User: How does this 80-residue minibinder sit on its target, a nuclear transport factor 2 family protein from Thalassotalea?

Starting design: NPEDEPVDFKGMSEEEMREYARSGVIAEMKANGIEVDEALVEKKLKTAMNLMKINIANGAMKTRRPFRRLLRRVVRSRSQ

Target: MTEKVLLNIDINGHDLTSNGALKELILGHFQHHKKQLHEFMSRVCQLYDLRALVATDSLAISEVKMEQDKGEITVDYTWSTHYGCDGYSREKTMHERWPFKIKENNIIFEMHMPELHVHHEL

Co-folded model of the target and the binder:
Amino acid sequence: MTEKVLLNIDINGHDLTSNGALKELILGHFQHHKKQLHEFMSRVCQLYDLRALVATDSLAISEVKMEQDKGEITVDYTWSTHYGCDGYSREKTMHERWPFKIKENNIIFEMHMPELHVHHEL
Amino acid sequence: NPEDEPVDFKGMSEEEMREYARSGVIAEMKANGIEVDEALVEKKLKTAMNLMKINIANGAMKTRRPFRRLLRRVVRSRSQ
Repeated sequence: MTEKVLLNIDINGHDLTSNGALKELILGHFQHHKKQLHEFMSRVCQLYDLRALVATDSLAISEVKMEQDKGEITVDYTWSTHYGCDGYSREKTMHERWPFKIKENNIIFEMHMPELHVHHEL
Repeated sequence: NPEDEPVDFKGMSEEEMREYARSGVIAEMKANGIEVDEALVEKKLKTAMNLMKINIANGAMKTRRPFRRLLRRVVRSRSQ
């Protein structure tokens, strides 16, 4: 079974003529969907380490690219694992590209949750 | 190639950009066999203007080629 996260952002009524306006609109919308994004980001990180703990507030957008009615954002976020009681931890920064399309004056992110073999075996 | 000619969209007022886009929408509707109806033109123009503003702001529209391609996609859209 494939799961997905669908985010739909209405661009009407926003001043999109300034550099960075689209980035701020998208990031603001992400603040209202932190739970869904956390679940997606966690699933992606668990492909690398099942113990990965995503730092939800670390999500940042470094770049927005547009081509016609499609684009992508470049995002950075961190996850960590913690070992033992001595406080030792490892961190990793993810650098990902999330595609979107613009249809009927809405920005649409459709992100497919990766499958984990451990879950599949249960 | 006329599609590779530069266009200074950032130097246009909103009214200039709207008239430029309006003429392009009408031309693309005709080229695609779509009846030129004033209400439909205004609907397509609204979408075209939003997308143009975003593309210009993000550095993606500097010649006629991406502009005409954008208008073609807007005109051909099946949105109801």

Reply: All structures and binding outcomes here are computed, not measured. The binder's second helix supplies most of the interface. Its Leu51 rests against target Asp69 and Ile102, Ile54 against target Leu16, Leu22 and Met66, and Lys53 and Ala57 against target Thr17. Binder Asn50 hydrogen-bonds to target Asn12 and Asn105, and binder Asn55 to the backbone of target Gln68. The third helix also meets Gln68, and its Arg73 forms a salt bridge with target Asp69.

User: If we swap Asn55Met/Ala57Val into the binder, does it hold on any differently?

Reply: Yes, it is predicted to lose much of its hold, and no reliable pose emerges. Methionine cannot reproduce Asn55's side-chain hydrogen bond to target Gln68, though this candidate alone cannot separate the substitutions.

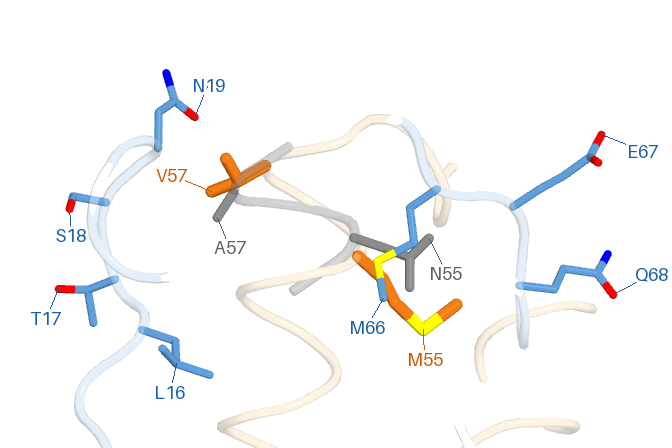
Asn55Met/Ala57Val, with old side chains gray, new ones orange, and target residues, including Thr17, Met66 and Gln68, blue. Each close-up shows one of several predicted models, with close polar atoms joined by dashes; only those that persist from model to model count as bonds in the text.

User: Could Asn50Lys/Ala57Phe give a tighter hold?

Reply: No, the modelled hold is far looser, with no dependable placement. Lysine may disrupt the hydrogen bonds to target Asn12 and Asn105, or phenylalanine may crowd target Thr17.

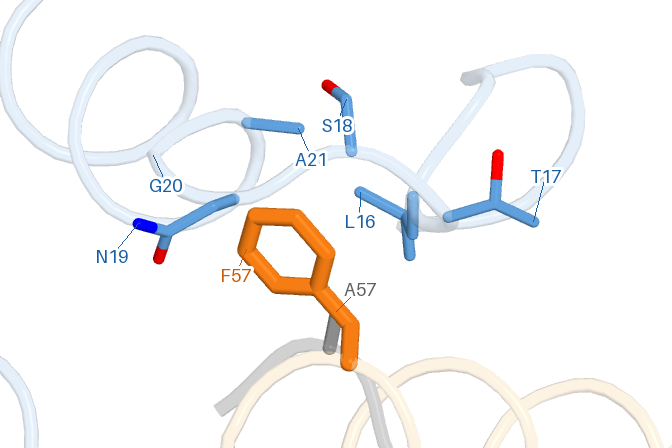
Ala57Phe laid onto the earlier design's pose, near target Leu16 through Ala21.

User: Ala57Ile: good or bad for binding?

Reply: Bad; predicted binding drops. Isoleucine reaches beyond target Thr17 to Ser18 and Leu22, and its backbone hydrogen-bonds to target Asn19. Binder Arg69 gains a salt bridge to target Glu67, but binder Lys53 and Arg73 lose their packing, suggesting that the extra bulk shifts the fit.

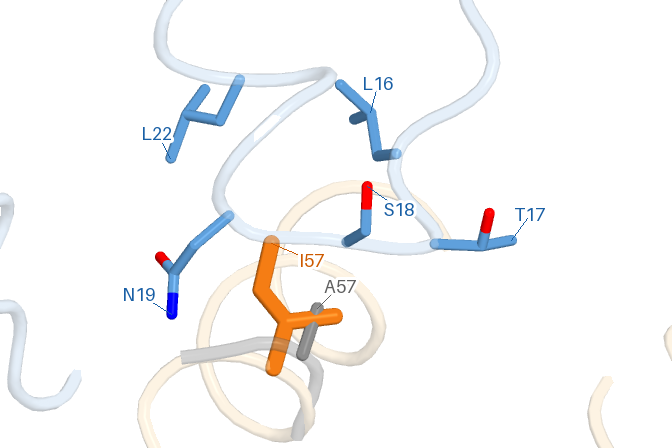
Ala57Ile beside target Thr17, Ser18, Asn19 and Leu22.

User: Evaluate Ala57Val: better binder, worse binder, or equivalent?

Reply: Equivalent, by prediction. Valine touches target Thr17 as alanine does. That tolerance points to Asn55Met, alone or in combination, as the trouble in the first candidate. The starting sequence remains the working design.

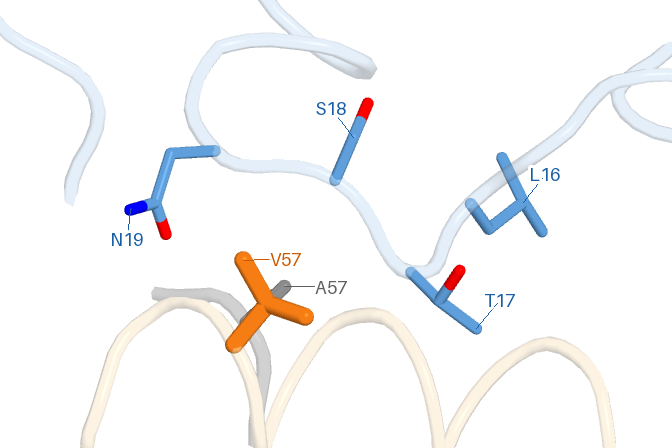
Ala57Val beside target Leu16 through Asn19.

User: Does Ala57Asp sacrifice binding strength?

Reply: Yes, a great deal of predicted strength, and the pose becomes uncertain. A charge replacing the methyl group against target Thr17 may be costly to bury, and aspartate also suits helices poorly.

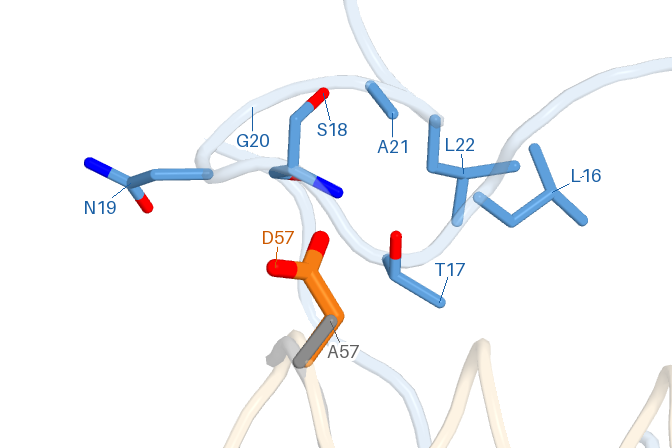
Ala57Asp beside target Leu16 through Leu22.

User: Does Lys53Gly strengthen the binder's hold?

Reply: No, computed binding gets far weaker, without a trustworthy pose. Glycine removes the side chain lying against target Thr17 and may also loosen the second helix.

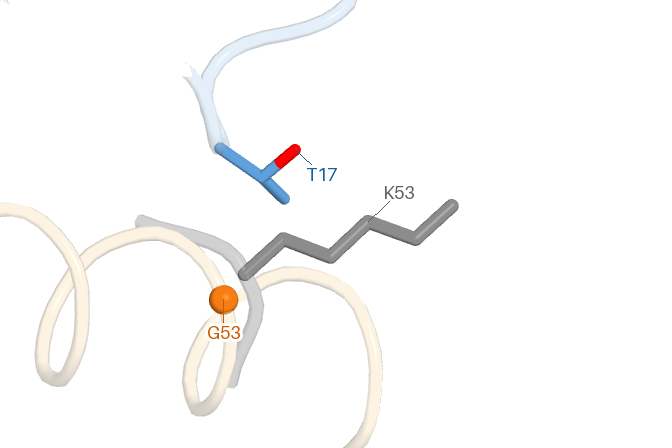
Lys53Gly beside target Thr17.

User: With Asn50Arg swapped in, does the binder hold on any differently?

Reply: Not really; the prediction is about the same, so it is not carried forward. Arginine still touches target Ile11 and hydrogen-bonds to target Asn12 and Asn105. Binder Ile54 gains contact with target Ile102, perhaps offsetting hydrogen bonds lost from binder Thr47, Pro66 and Leu70.

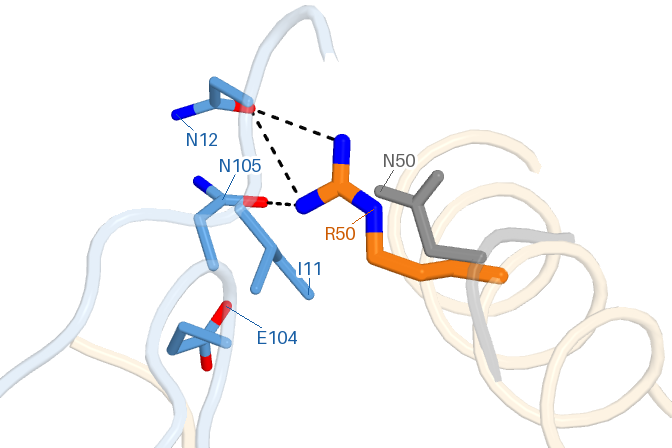
Asn50Arg beside target Ile11, Asn12, Glu104 and Asn105.

User: Could Asn50His/Asn58Ile tighten the hold?

Reply: No, a much looser hold is expected, and the binder cannot be placed reliably. Histidine may misalign the hydrogen bonds to target Asn12 and Asn105, while isoleucine changes the shape facing target Met66. Either could be responsible.

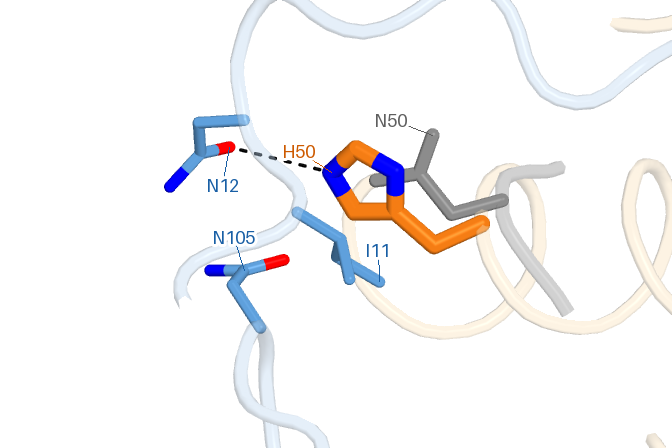
Asn50His beside target Ile11, Asn12 and Asn105.

User: Is Asn50Lys/Asn55Phe good or bad for binding?

Reply: Bad; predicted binding falls sharply, leaving no clear pose. Both original asparagines hydrogen-bond to the target, and phenylalanine's ring cannot replace the bond to target Gln68, but each substitution's share is unknown.

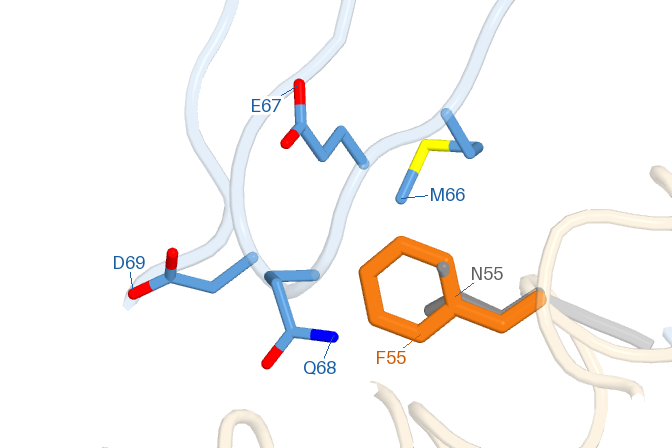
Asn55Phe laid onto the earlier design's pose, near target Met66 through Asp69.

User: Is Asn50Arg/Ile54Leu better, worse, or equivalent?

Reply: A worse binder, as modelled. Arginine alone is tolerated, so reshaping the contact with target Leu16, Leu22 and Met66 may be unfavorable in this setting. With the pose unresolved, contacts cannot settle the cause.

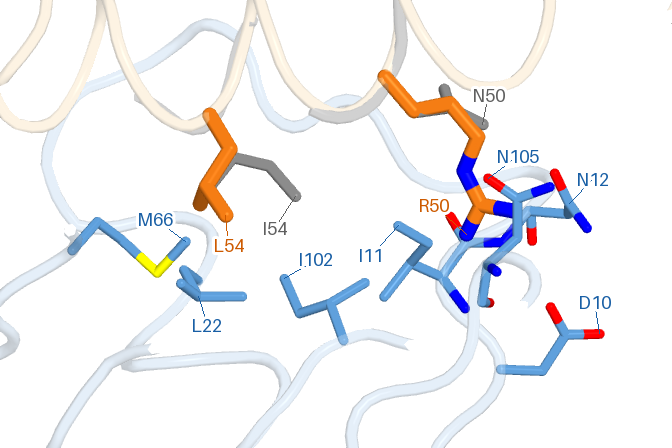
Asn50Arg/Ile54Leu laid onto the earlier design's pose, near target Asn12, Leu22, Met66 and Asn105.

User: Does Ala57Glu cost binding strength?

Reply: Yes, predicted strength falls, and the placement is doubtful. Again, charge beside target Thr17 seems unwelcome. The loss is smaller than with aspartate, perhaps because glutamate is more flexible and better suited to helices.

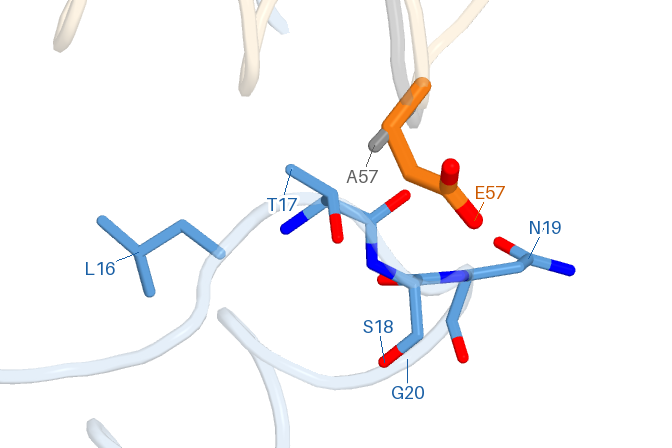
Ala57Glu laid onto the earlier design's pose, near target Leu16 through Gly20.

User: Does Ala57Pro strengthen binding?

Reply: No, it is computed to be far weaker, with no convincing pose. Proline lacks the backbone amide hydrogen a helix uses, so it probably distorts the turn facing target Thr17.

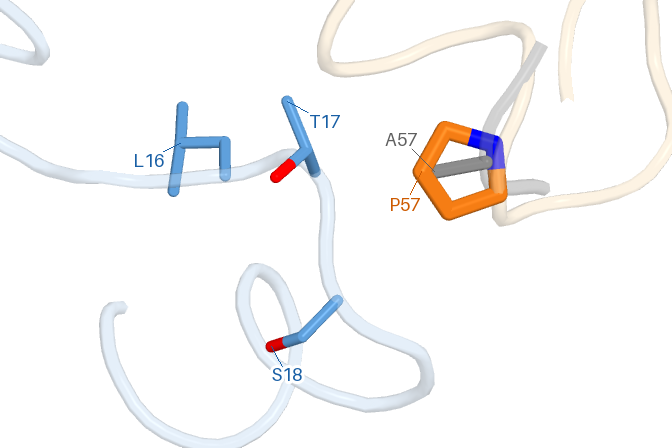
Ala57Pro beside target Leu16, Thr17 and Ser18.

User: If we swap in Lys53Leu/Arg73Ala, does the hold change?

Reply: Yes, the binder is predicted to lose hold. Leucine keeps the contact with target Thr17, but alanine only grazes target Asp69, and the backbones of binder Pro66 and Leu70 stop hydrogen-bonding to target Gln68. The missing salt bridge is a plausible cause, though not an isolated one.

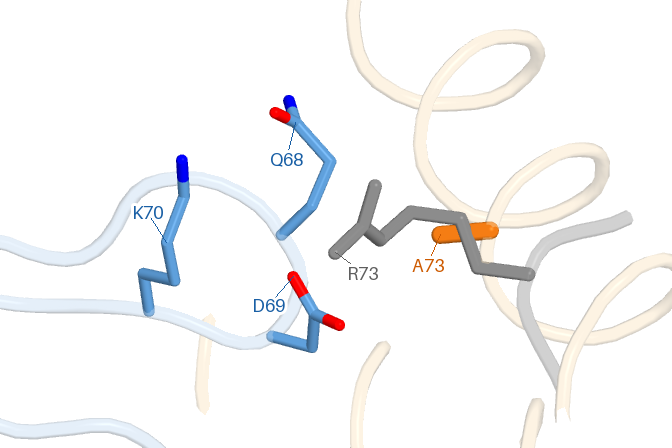
Arg73Ala beside target Gln68, Asp69 and Lys70.

User: Could Asn55Ser/Ala57Ile give a tighter hold?

Reply: No, the expected hold is far looser, with no settled pose. The drop exceeds that of Ala57Ile alone, suggesting serine adds harm, perhaps by being too short to reach the backbone of target Gln68.

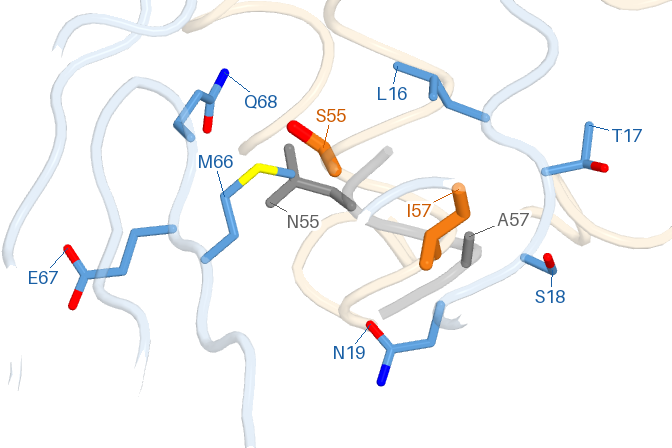
Asn55Ser/Ala57Ile beside target Thr17, Met66 and Gln68.

User: Ala48Leu: good or bad for binding?

Reply: Good; predicted affinity rises, and this candidate becomes the working design. Neither side chain steadily touches the target, and binder Asn58 loses its packing against target Met66, so contacts do not explain the gain. Leucine might instead support the second helix within the binder's fold.

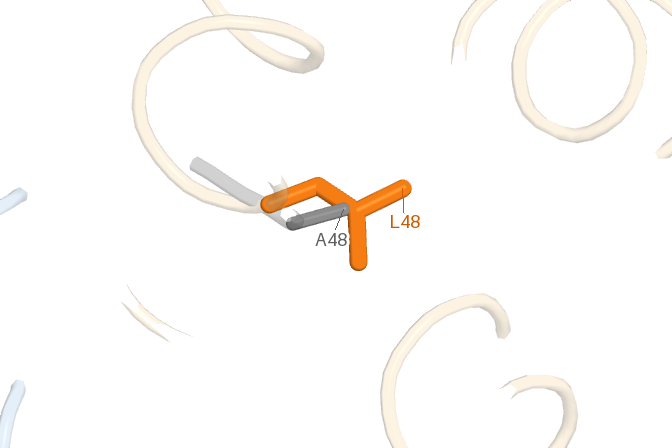
Ala48Leu, with no target residue close enough to draw.

User: Evaluate Asn58Gln/Ala60Lys: better, worse, or equivalent?

Reply: A better binder, by prediction, and both join Ala48Leu in the working design. The old residues only brush target Met66. Glutamine now lies against it, while lysine reaches from the loop to target Glu67. Longer reach and complementary charge may help, but neither substitution earns the credit alone.

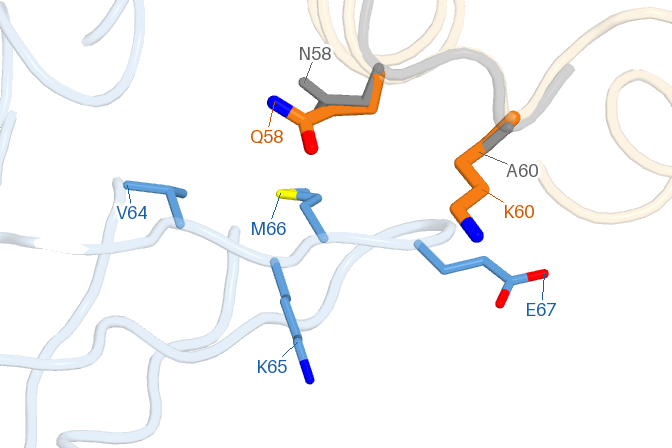
Asn58Gln/Ala60Lys beside target Val64 through Glu67.

User: Does Ile54Leu sacrifice binding strength?

Reply: No, computed strength improves, and the working design takes it up. Leucine keeps the contacts with target Leu16, Leu22 and Met66, while binder Gln80 comes away from target Glu104. Its different branching may fit this hydrophobic patch better. The earlier loss with Asn50Arg/Ile54Leu suggests that the surrounding sequence matters.

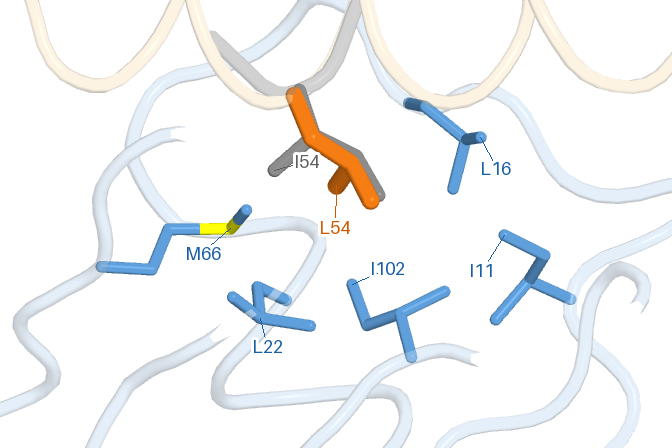
Ile54Leu among target Ile11, Leu16, Leu22, Met66 and Ile102.

User: Does Leu54Val strengthen the hold?

Reply: No, predicted binding gets weaker, so leucine stays. Valine touches target Leu16 and Met66 but seems too short for Leu22. Binder Gln80 regains contact with target Glu104, apparently without compensating.

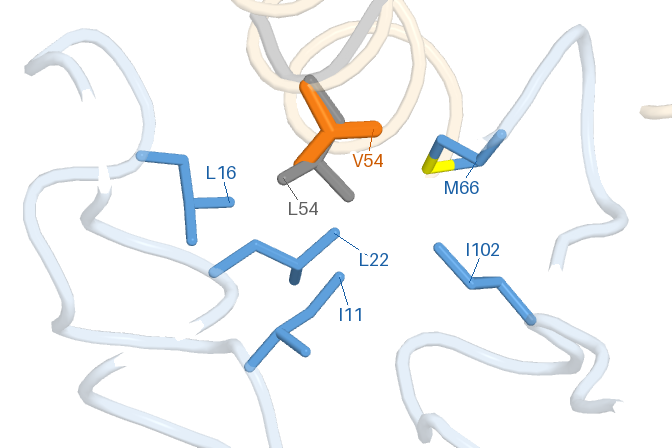
Leu54Val among target Ile11, Leu16, Leu22, Met66 and Ile102.

User: Where does that leave the design?

Reply: The best overall carries Ala48Leu/Ile54Leu/Asn58Gln/Ala60Lys. It is predicted to bind far better than the start, with a confidently modelled interface.

Its sequence: NPEDEPVDFKGMSEEEMREYARSGVIAEMKANGIEVDEALVEKKLKTLMNLMKLNIAQGKMKTRRPFRRLLRRVVRSRSQ

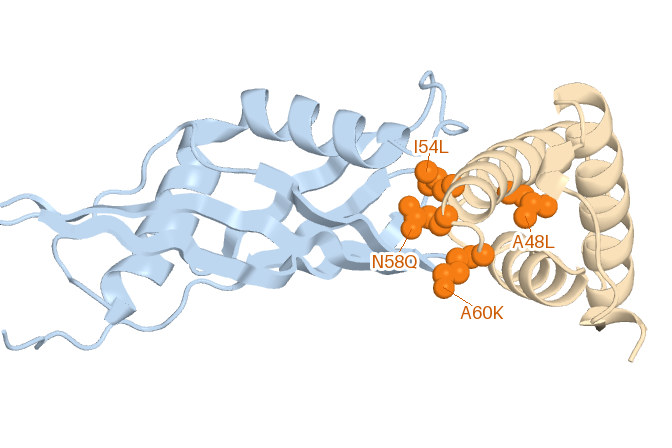
The whole final complex, with the target pale blue, the binder pale orange and side chains that differ from the start as orange spheres.

User: What does this target want from a binder?

Reply: The predictions favor a helix with a hydrophobic center and polar contacts around it. At binder position 54, they prefer a side chain spanning target Leu16, Leu22 and Met66, with leucine best in the final sequence, while binder Leu51 covers target Ile102. Position 50 appears to need hydrogen bonding to target Asn12 and Asn105, which asparagine or arginine supplies. Position 55 favors asparagine, bonded to the backbone of target Gln68.

Toward the edge, the predictions favor binder Gln58 and Lys60 together, with glutamine hydrogen-bonding to the backbone of target Met66 in the final model and lysine against target Glu67. They also support keeping binder Lys53 against target Thr17 and, less certainly, binder Arg73 paired with target Asp69. Binder Leu48 helps without steady target contact.

Binder position 57 does best small and nonpolar, as alanine or valine. The predictions argue against greater bulk, negative charge or proline there, against glycine at 53, and against shortening 54 to valine.